Student: The target is a bacterial DM2 domain-containing protein: MATKKKTAGRKKSAKKTAKRPAARKKAAKKATKKSSGKKRAPNPAFMRPLQPSAKLAAVIGNSPMPRTQVISKLWAYIKRNGLQDAKNRRAINADEKLRPLFNNRSQVTMFDLAKIANQNLS

The starting nanobody, numbered sequentially like the target, is: QVQLVESGGGLVQVGGSLRLSCVVSGSFGLFYIEGWYRQAPGKRREMVADILSGGGPNYAGSVKGRFTISRDNAKKTSYLQMNNVKPEDTGVYYCRLETDGDYWGQGTQVTVSS

Folding the sequences together gives this model.
Amino acid sequence: MATKKKTAGRKKSAKKTAKRPAARKKAAKKATKKSSGKKRAPNPAFMRPLQPSAKLAAVIGNSPMPRTQVISKLWAYIKRNGLQDAKNRRAINADEKLRPLFNNRSQVTMFDLAKIANQNLS
Amino acid sequence: QVQLVESGGGLVQVGGSLRLSCVVSGSFGLFYIEGWYRQAPGKRREMVADILSGGGPNYAGSVKGRFTISRDNAKKTSYLQMNNVKPEDTGVYYCRLETDGDYWGQGTQVTVSS
């Protein structure tokens, strides 16, 4: 709603009538209540459902799902089970379900999780 | 190439409020931590607050309840809202992005005066 008006006012010789470069996208169609707002389409590579491996499925379930949902479910599991290390929040401590997914390591970093997830989706 | 630019620093009275901004340009992956750090004269740089991608915020004990970190994903901007500031909050505030690289802004001075 920028209003730099001020420059318009002028003499009597009225010139431009109402002039707003209005790219009107107001599609004011009363068919509202439609899905909330226009959601931005994610990058297609992140939307393609992928099948979790057995190791990953033990943590987030076996349903095919987009990579973004995989990441979200992994974080939910980690937070719900208190697996972020108290002294180094970048570190994730493996519980019994994560250990196989971490190739038997007891700790990985959160930046490793992206690689681990990619290696366990098809 | 990732670049971070802070703004919003300045002079603020004890008990007052100030909001810092950090605009991040460039591309980075889905796992990252955006954080704010500060360094007072003669002290080590210390974490103030951070926020994980897909996760919630975390705060140093000395600022918990007074400062709030937030993010506007559309603008790729991190904010640090500083409320009820104290003299010990004086220092240079840096934003940080940790991803497959480690990036820092140039810093913005915050000075709390009585």

How does it sit?

Tutor: Every structure and outcome here is predicted, with no experimental check. In CDR1, Leu30 rests on target Phe46 and Ile71, Phe31 on target Ile71, Trp75, Leu113 and Ala114, and Ile33 on target Arg90, Met110 and Phe111. In CDR2, Leu52 covers target Trp75 and Met110, Ser53 has a backbone hydrogen bond with that tryptophan, and Asp50 forms a salt bridge with target Arg89, which binder Asn58 also touches. In CDR3, Glu98 pairs with target Arg90, while binder Arg96 puts a like charge nearby.

Student: With L30W, G55V and D102S, is binding tightened or loosened?

Tutor: Loosened, the prediction suggests. Binder Leu30 fits against target Phe46 and Ile71, while the other two positions contribute little contact. Tryptophan may be too bulky, but the variant has no reliable placement and the mutations cannot be separated.

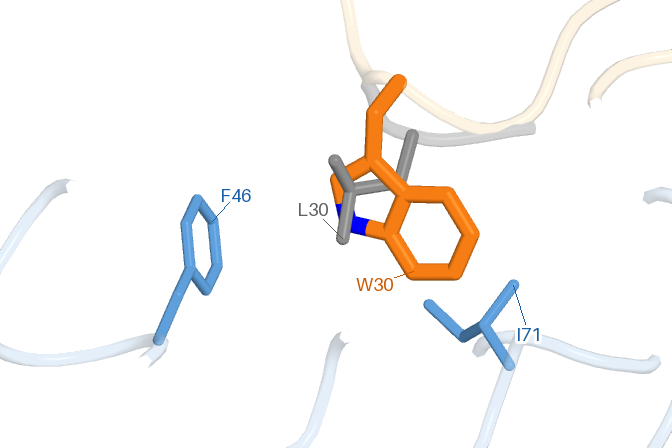
L30W overlaid on the earlier pose near target Phe46 and Ile71, with the old side chain gray, the new orange and target residues blue. Only one of the repeated predictions is pictured each time, with dashes for its possible hydrogen bonds; only those that persist from model to model count as bonds in the text.

Student: Tell me what G29S does to affinity.

Tutor: It leaves predicted affinity about level. Glycine makes no lasting contact, and serine only grazes target Ala114. The starting design remains the incumbent, our best so far.

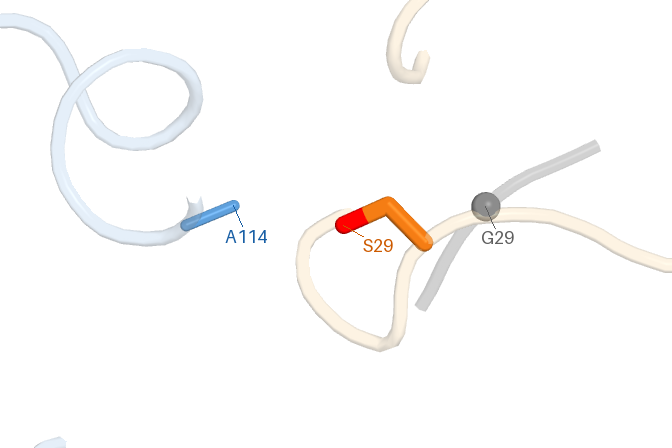
G29S beside target Ala114.

Student: True or false: E98R would boost affinity.

Tutor: False; predicted affinity goes down, and no dependable pose emerges. Arginine removes the salt bridge to target Arg90 and probably repels it instead.

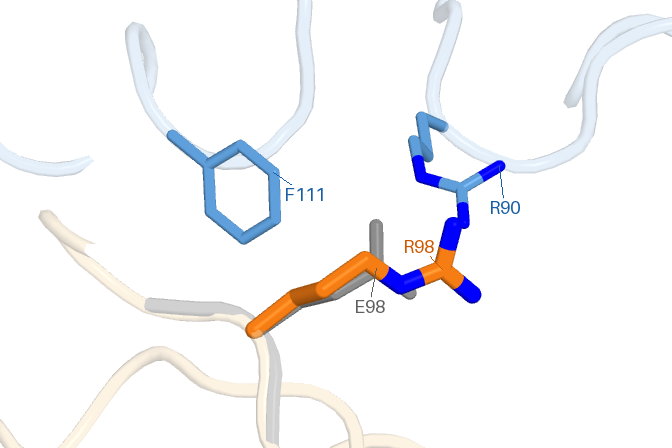
E98R overlaid on the earlier pose near target Arg90 and Phe111.

Student: Imagine the incumbent with L30W, F31W and N58H. How would affinity compare?

Tutor: Lower, as modelled, with the placement uncertain. Two tryptophans may crowd the patch around target Ile71, though histidine also alters a contact with target Arg89.

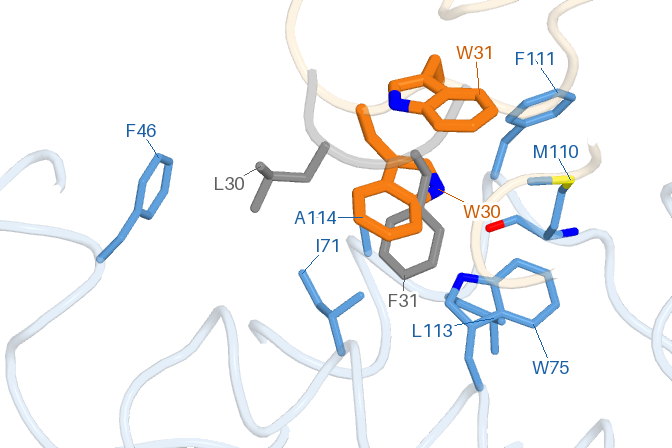
F31W and L30W overlaid on the earlier pose near target Phe46, Ile71 and Trp75.

Student: Does F31Y tighten or loosen binding?

Tutor: It is predicted to loosen it. Tyrosine adds only a hydroxyl, which may fit poorly at the ring's tip among target Ile71, Trp75 and Leu113. Without a trustworthy pose, that remains an inference.

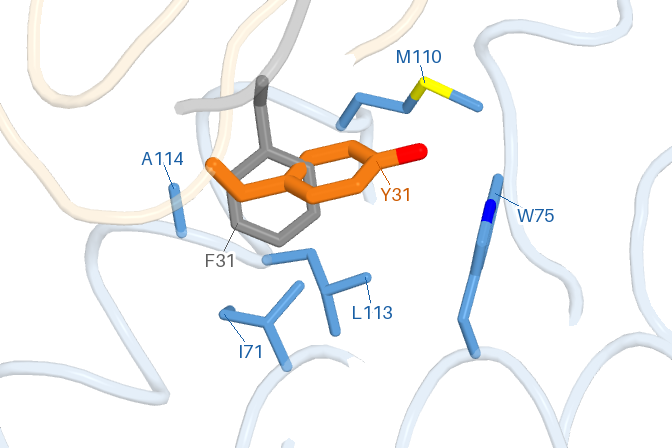
F31Y among target Ile71, Trp75, Leu113 and Ala114.

Student: What do F31M, E98W and T99L do to affinity?

Tutor: They lower computed affinity and leave the pose unresolved. The binder gives up its Phe31 ring and its salt bridge to target Arg90, and changes a faint contact with target Phe111. Any of these could matter.

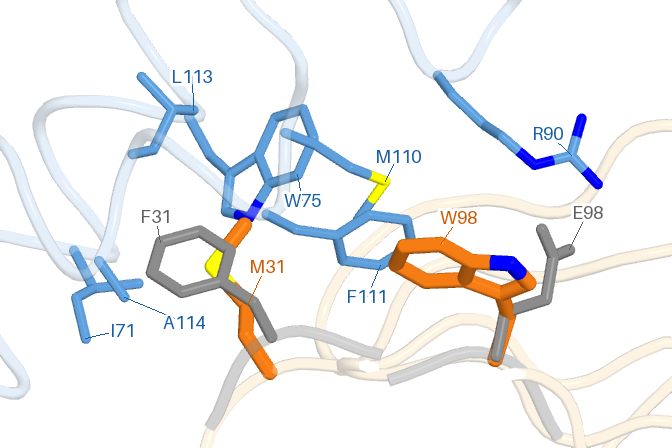
F31M and E98W overlaid on the earlier pose near target Trp75, Arg90 and Phe111.

Student: True or false: F31G, G56R and T99A would raise affinity.

Tutor: False; expected affinity falls, with no convincing placement. Glycine leaves no side chain for the hydrophobic patch, and arginine may put positive charge beside target Lys79.

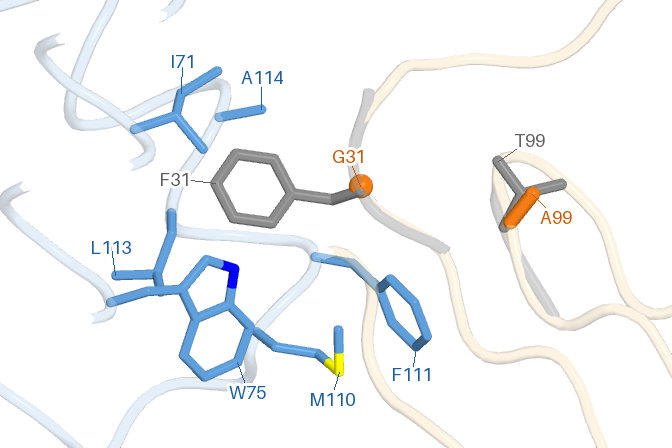
F31G and T99A overlaid on the earlier pose near target Ile71, Trp75 and Phe111.

Student: Suppose the step is I33F, D50S and R96P. How does affinity compare?

Tutor: It is predicted to be lower, and the pose is unsettled. Removing the like charge near target Arg90 might help, but the salt bridge to target Arg89 goes too, phenylalanine may crowd its site, and proline may distort CDR3.

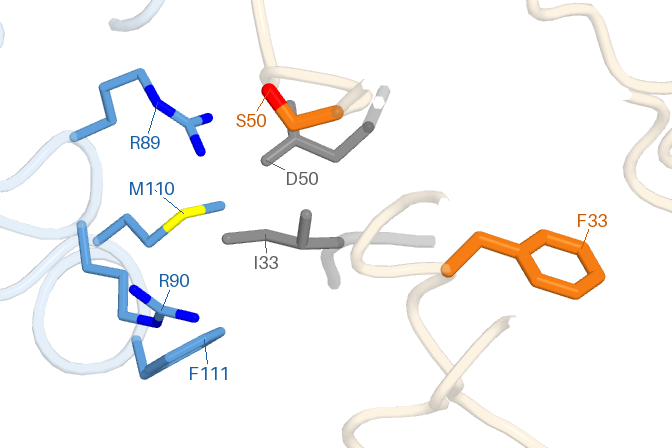
I33F and D50S overlaid on the earlier pose near target Arg89, Arg90 and Met110.

Student: With F31D, is binding tightened or loosened?

Tutor: Tightened, by prediction, making this the incumbent. Aspartate leaves target Ile71 and Trp75, lies against target Met110 and Phe111, and hydrogen-bonds to the backbone of target Leu113 and Ala114. Even a greasy patch can offer backbone partners to a short polar side chain, which plausibly explains the gain. Binder Ser53 loses its hydrogen bond, but Leu30 now reaches target Thr68, and binder Glu98 meets target Phe111.

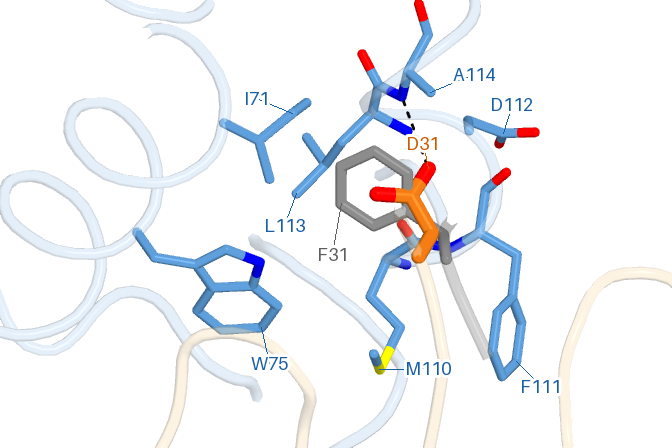
F31D beside target Met110, Phe111, Leu113 and Ala114.

Student: Tell me what D31F, L52M and G54D do to affinity.

Tutor: They lower it in the prediction. Methionine adds contact with target Arg89, and the new aspartate leans on target Trp75, but restoring phenylalanine sacrifices the backbone hydrogen bonds. That loss may outweigh the additions.

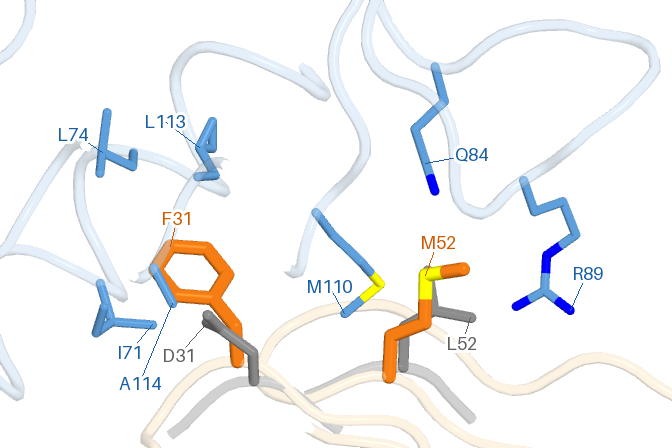
D31F and L52M with target Ile71, Arg89, Met110 and Leu113.

Student: True or false: L52M, G56D and D100E would boost affinity.

Tutor: True, modelled affinity goes up, and all three are kept. Binder Met52 trades target Trp75 for Arg89 and Arg90 while retaining Met110. Binder Asp56 turns a glancing contact with target Lys79 into a salt bridge, and binder Gly54 gains a backbone hydrogen bond to that lysine. Position 100 stays out of steady contact, so CDR2 is the likelier source.

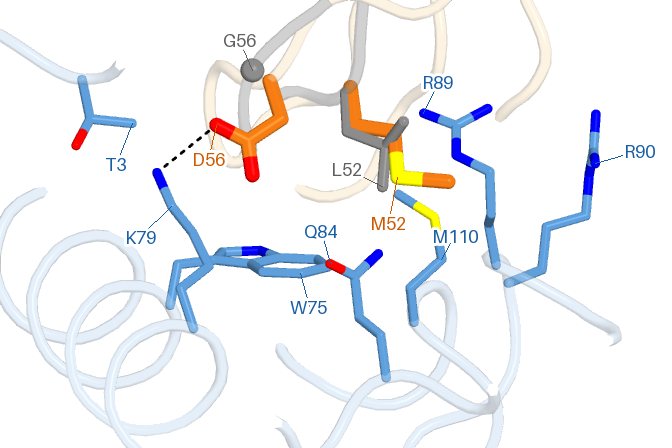
L52M and G56D with target Trp75, Lys79, Arg89 and Arg90.

Student: Picture this incumbent with D31I, S53F and D102S. How would affinity compare?

Tutor: Far lower, as computed. The binder adopts a different pose, in which Ile31 holds none of the aspartate's contacts and Phe53 lands on target Ile71. Binder position 102 makes no steady contact either way.

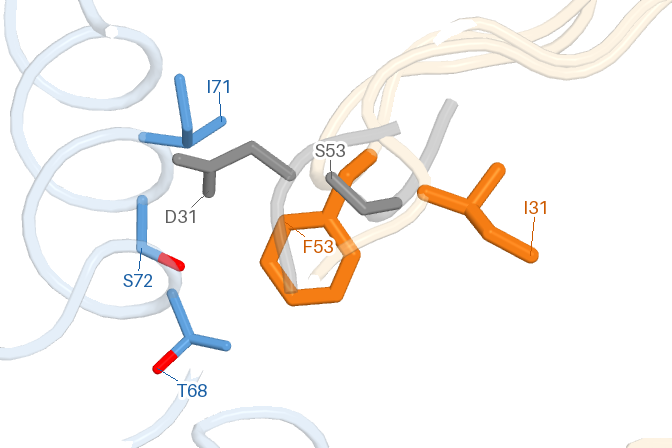
D31I and S53F near target Thr68, Ile71 and Ser72, with the old binder overlaid on the new pose.

Student: Do G29S, S53F and G54D tighten or loosen binding?

Tutor: They loosen predicted binding. Phenylalanine settles on target Trp75, while binder Asp54 and Asp50 gain salt bridges to target Lys79 and Arg90 respectively. But the pose shifts: binder Asp31 moves to target Ile71 and Trp75, losing Met110, Phe111 and its bond to Leu113. That displacement may cost more than the new contacts return.

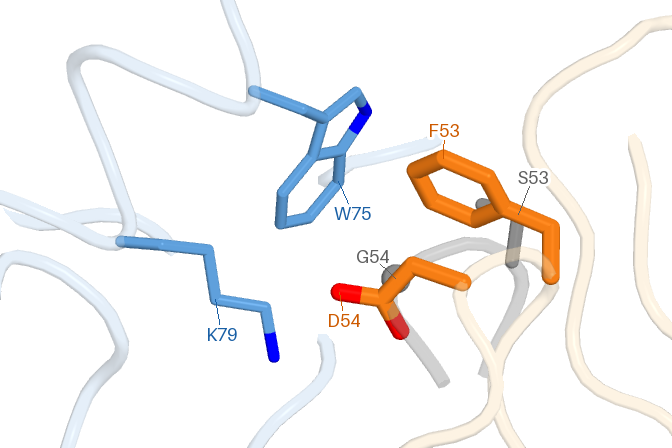
S53F and G54D near target Trp75 and Lys79, with the old binder overlaid on the new pose.

Student: What do L30R, D31F and I33F do to affinity?

Tutor: They lower predicted affinity sharply, leaving no credible pose. Three CDR1 anchors change together: a packing leucine becomes charged, the hydrogen-bonding aspartate disappears, and a ring replaces isoleucine beside target Met110 and Phe111.

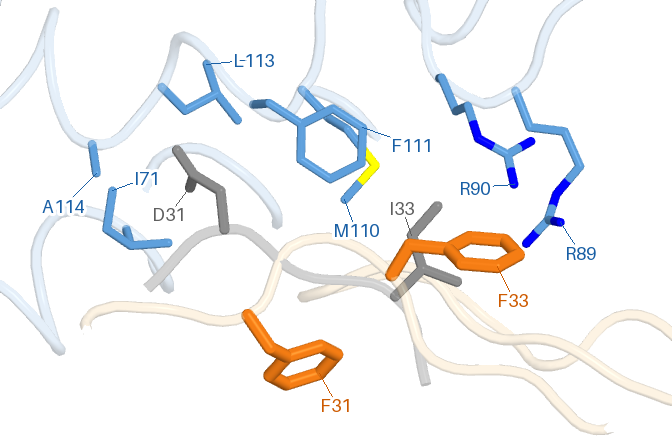
D31F and I33F overlaid on the earlier pose near target Arg90, Met110 and Phe111.

Student: True or false: D31I, S53F and G54D would raise affinity.

Tutor: True, predicted affinity rises, and this becomes the incumbent. Isoleucine gives up the backbone bonds but keeps the aspartate's packing partners and adds target Ile71. Phenylalanine covers target Trp75 and Met110, which serine only brushed. Binder Asp54 hydrogen-bonds to target Trp75 and pairs with Lys79, while binder Asp50 and Asp56 add salt bridges to target Arg90 and Arg89 respectively. Each mutation also appears in losing steps, so they seem to depend on one another.

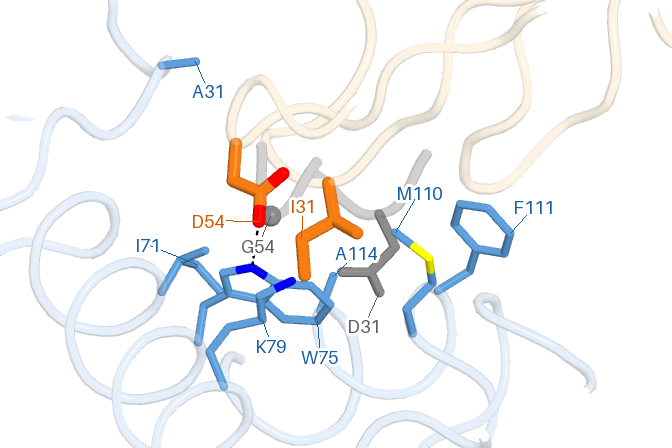
D31I and G54D with target Ile71, Trp75, Lys79 and Met110.

Student: Imagine adding I33F, D56E and P57L. How would affinity compare?

Tutor: Much lower, by prediction, with no secure placement. The longer glutamate may upset the bridges to target Lys79 and Arg89, and losing proline may relax the loop. Every step containing I33F loses, which suggests crowding, although it is never tried alone.

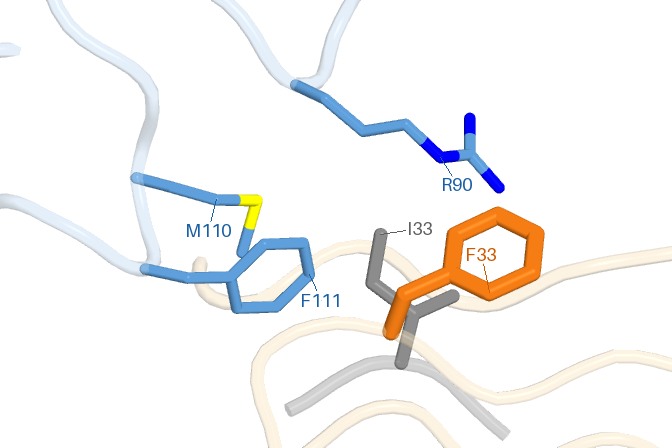
I33F overlaid on the earlier pose near target Arg90, Met110 and Phe111.

Student: Which design is best overall?

Tutor: The one carrying F31I, L52M, S53F, G54D, G56D and D100E, predicted to bind far better than the start, with a confidently modelled interface: QVQLVESGGGLVQVGGSLRLSCVVSGSFGLIYIEGWYRQAPGKRREMVADIMFDGDPNYAGSVKGRFTISRDNAKKTSYLQMNNVKPEDTGVYYCRLETEGDYWGQGTQVTVSS

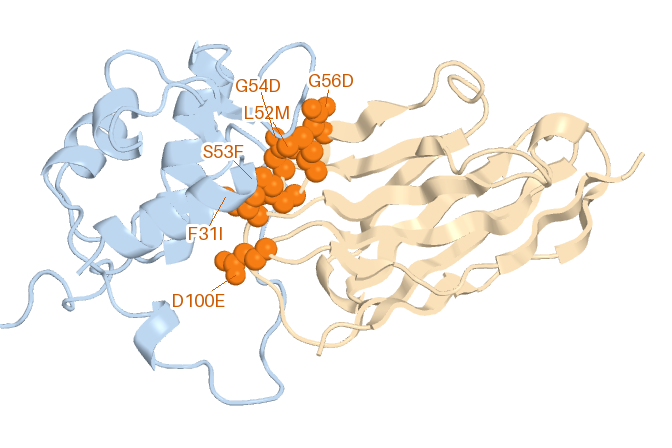
The final complex, with the target pale blue, the binder pale orange and side chains that differ from the start as orange spheres.

Student: What does this target want from a binder?

Tutor: The predictions favor hydrophobic packing bordered by acidic side chains. Binder Leu30, Ile31 and Ile33 supply aliphatic contacts across target Ile71, Met110, Phe111, Leu113 and Ala114, while binder Met52 and Phe53 cover target Trp75 and Met110. Binder Asp50, Asp54, Asp56 and Glu98 meet the positive charges of target Lys79, Arg89 and Arg90. Binder position 31 depends on context: aspartate suits the earlier CDR2, whereas isoleucine is favored alongside both Phe53 and Asp54.

They disfavor arginine at binder position 98 and tyrosine at 31. Less certainly, since these come only in combinations, they argue against bulky rings at 30 or 33 and against replacing the aspartates at 50 or 56.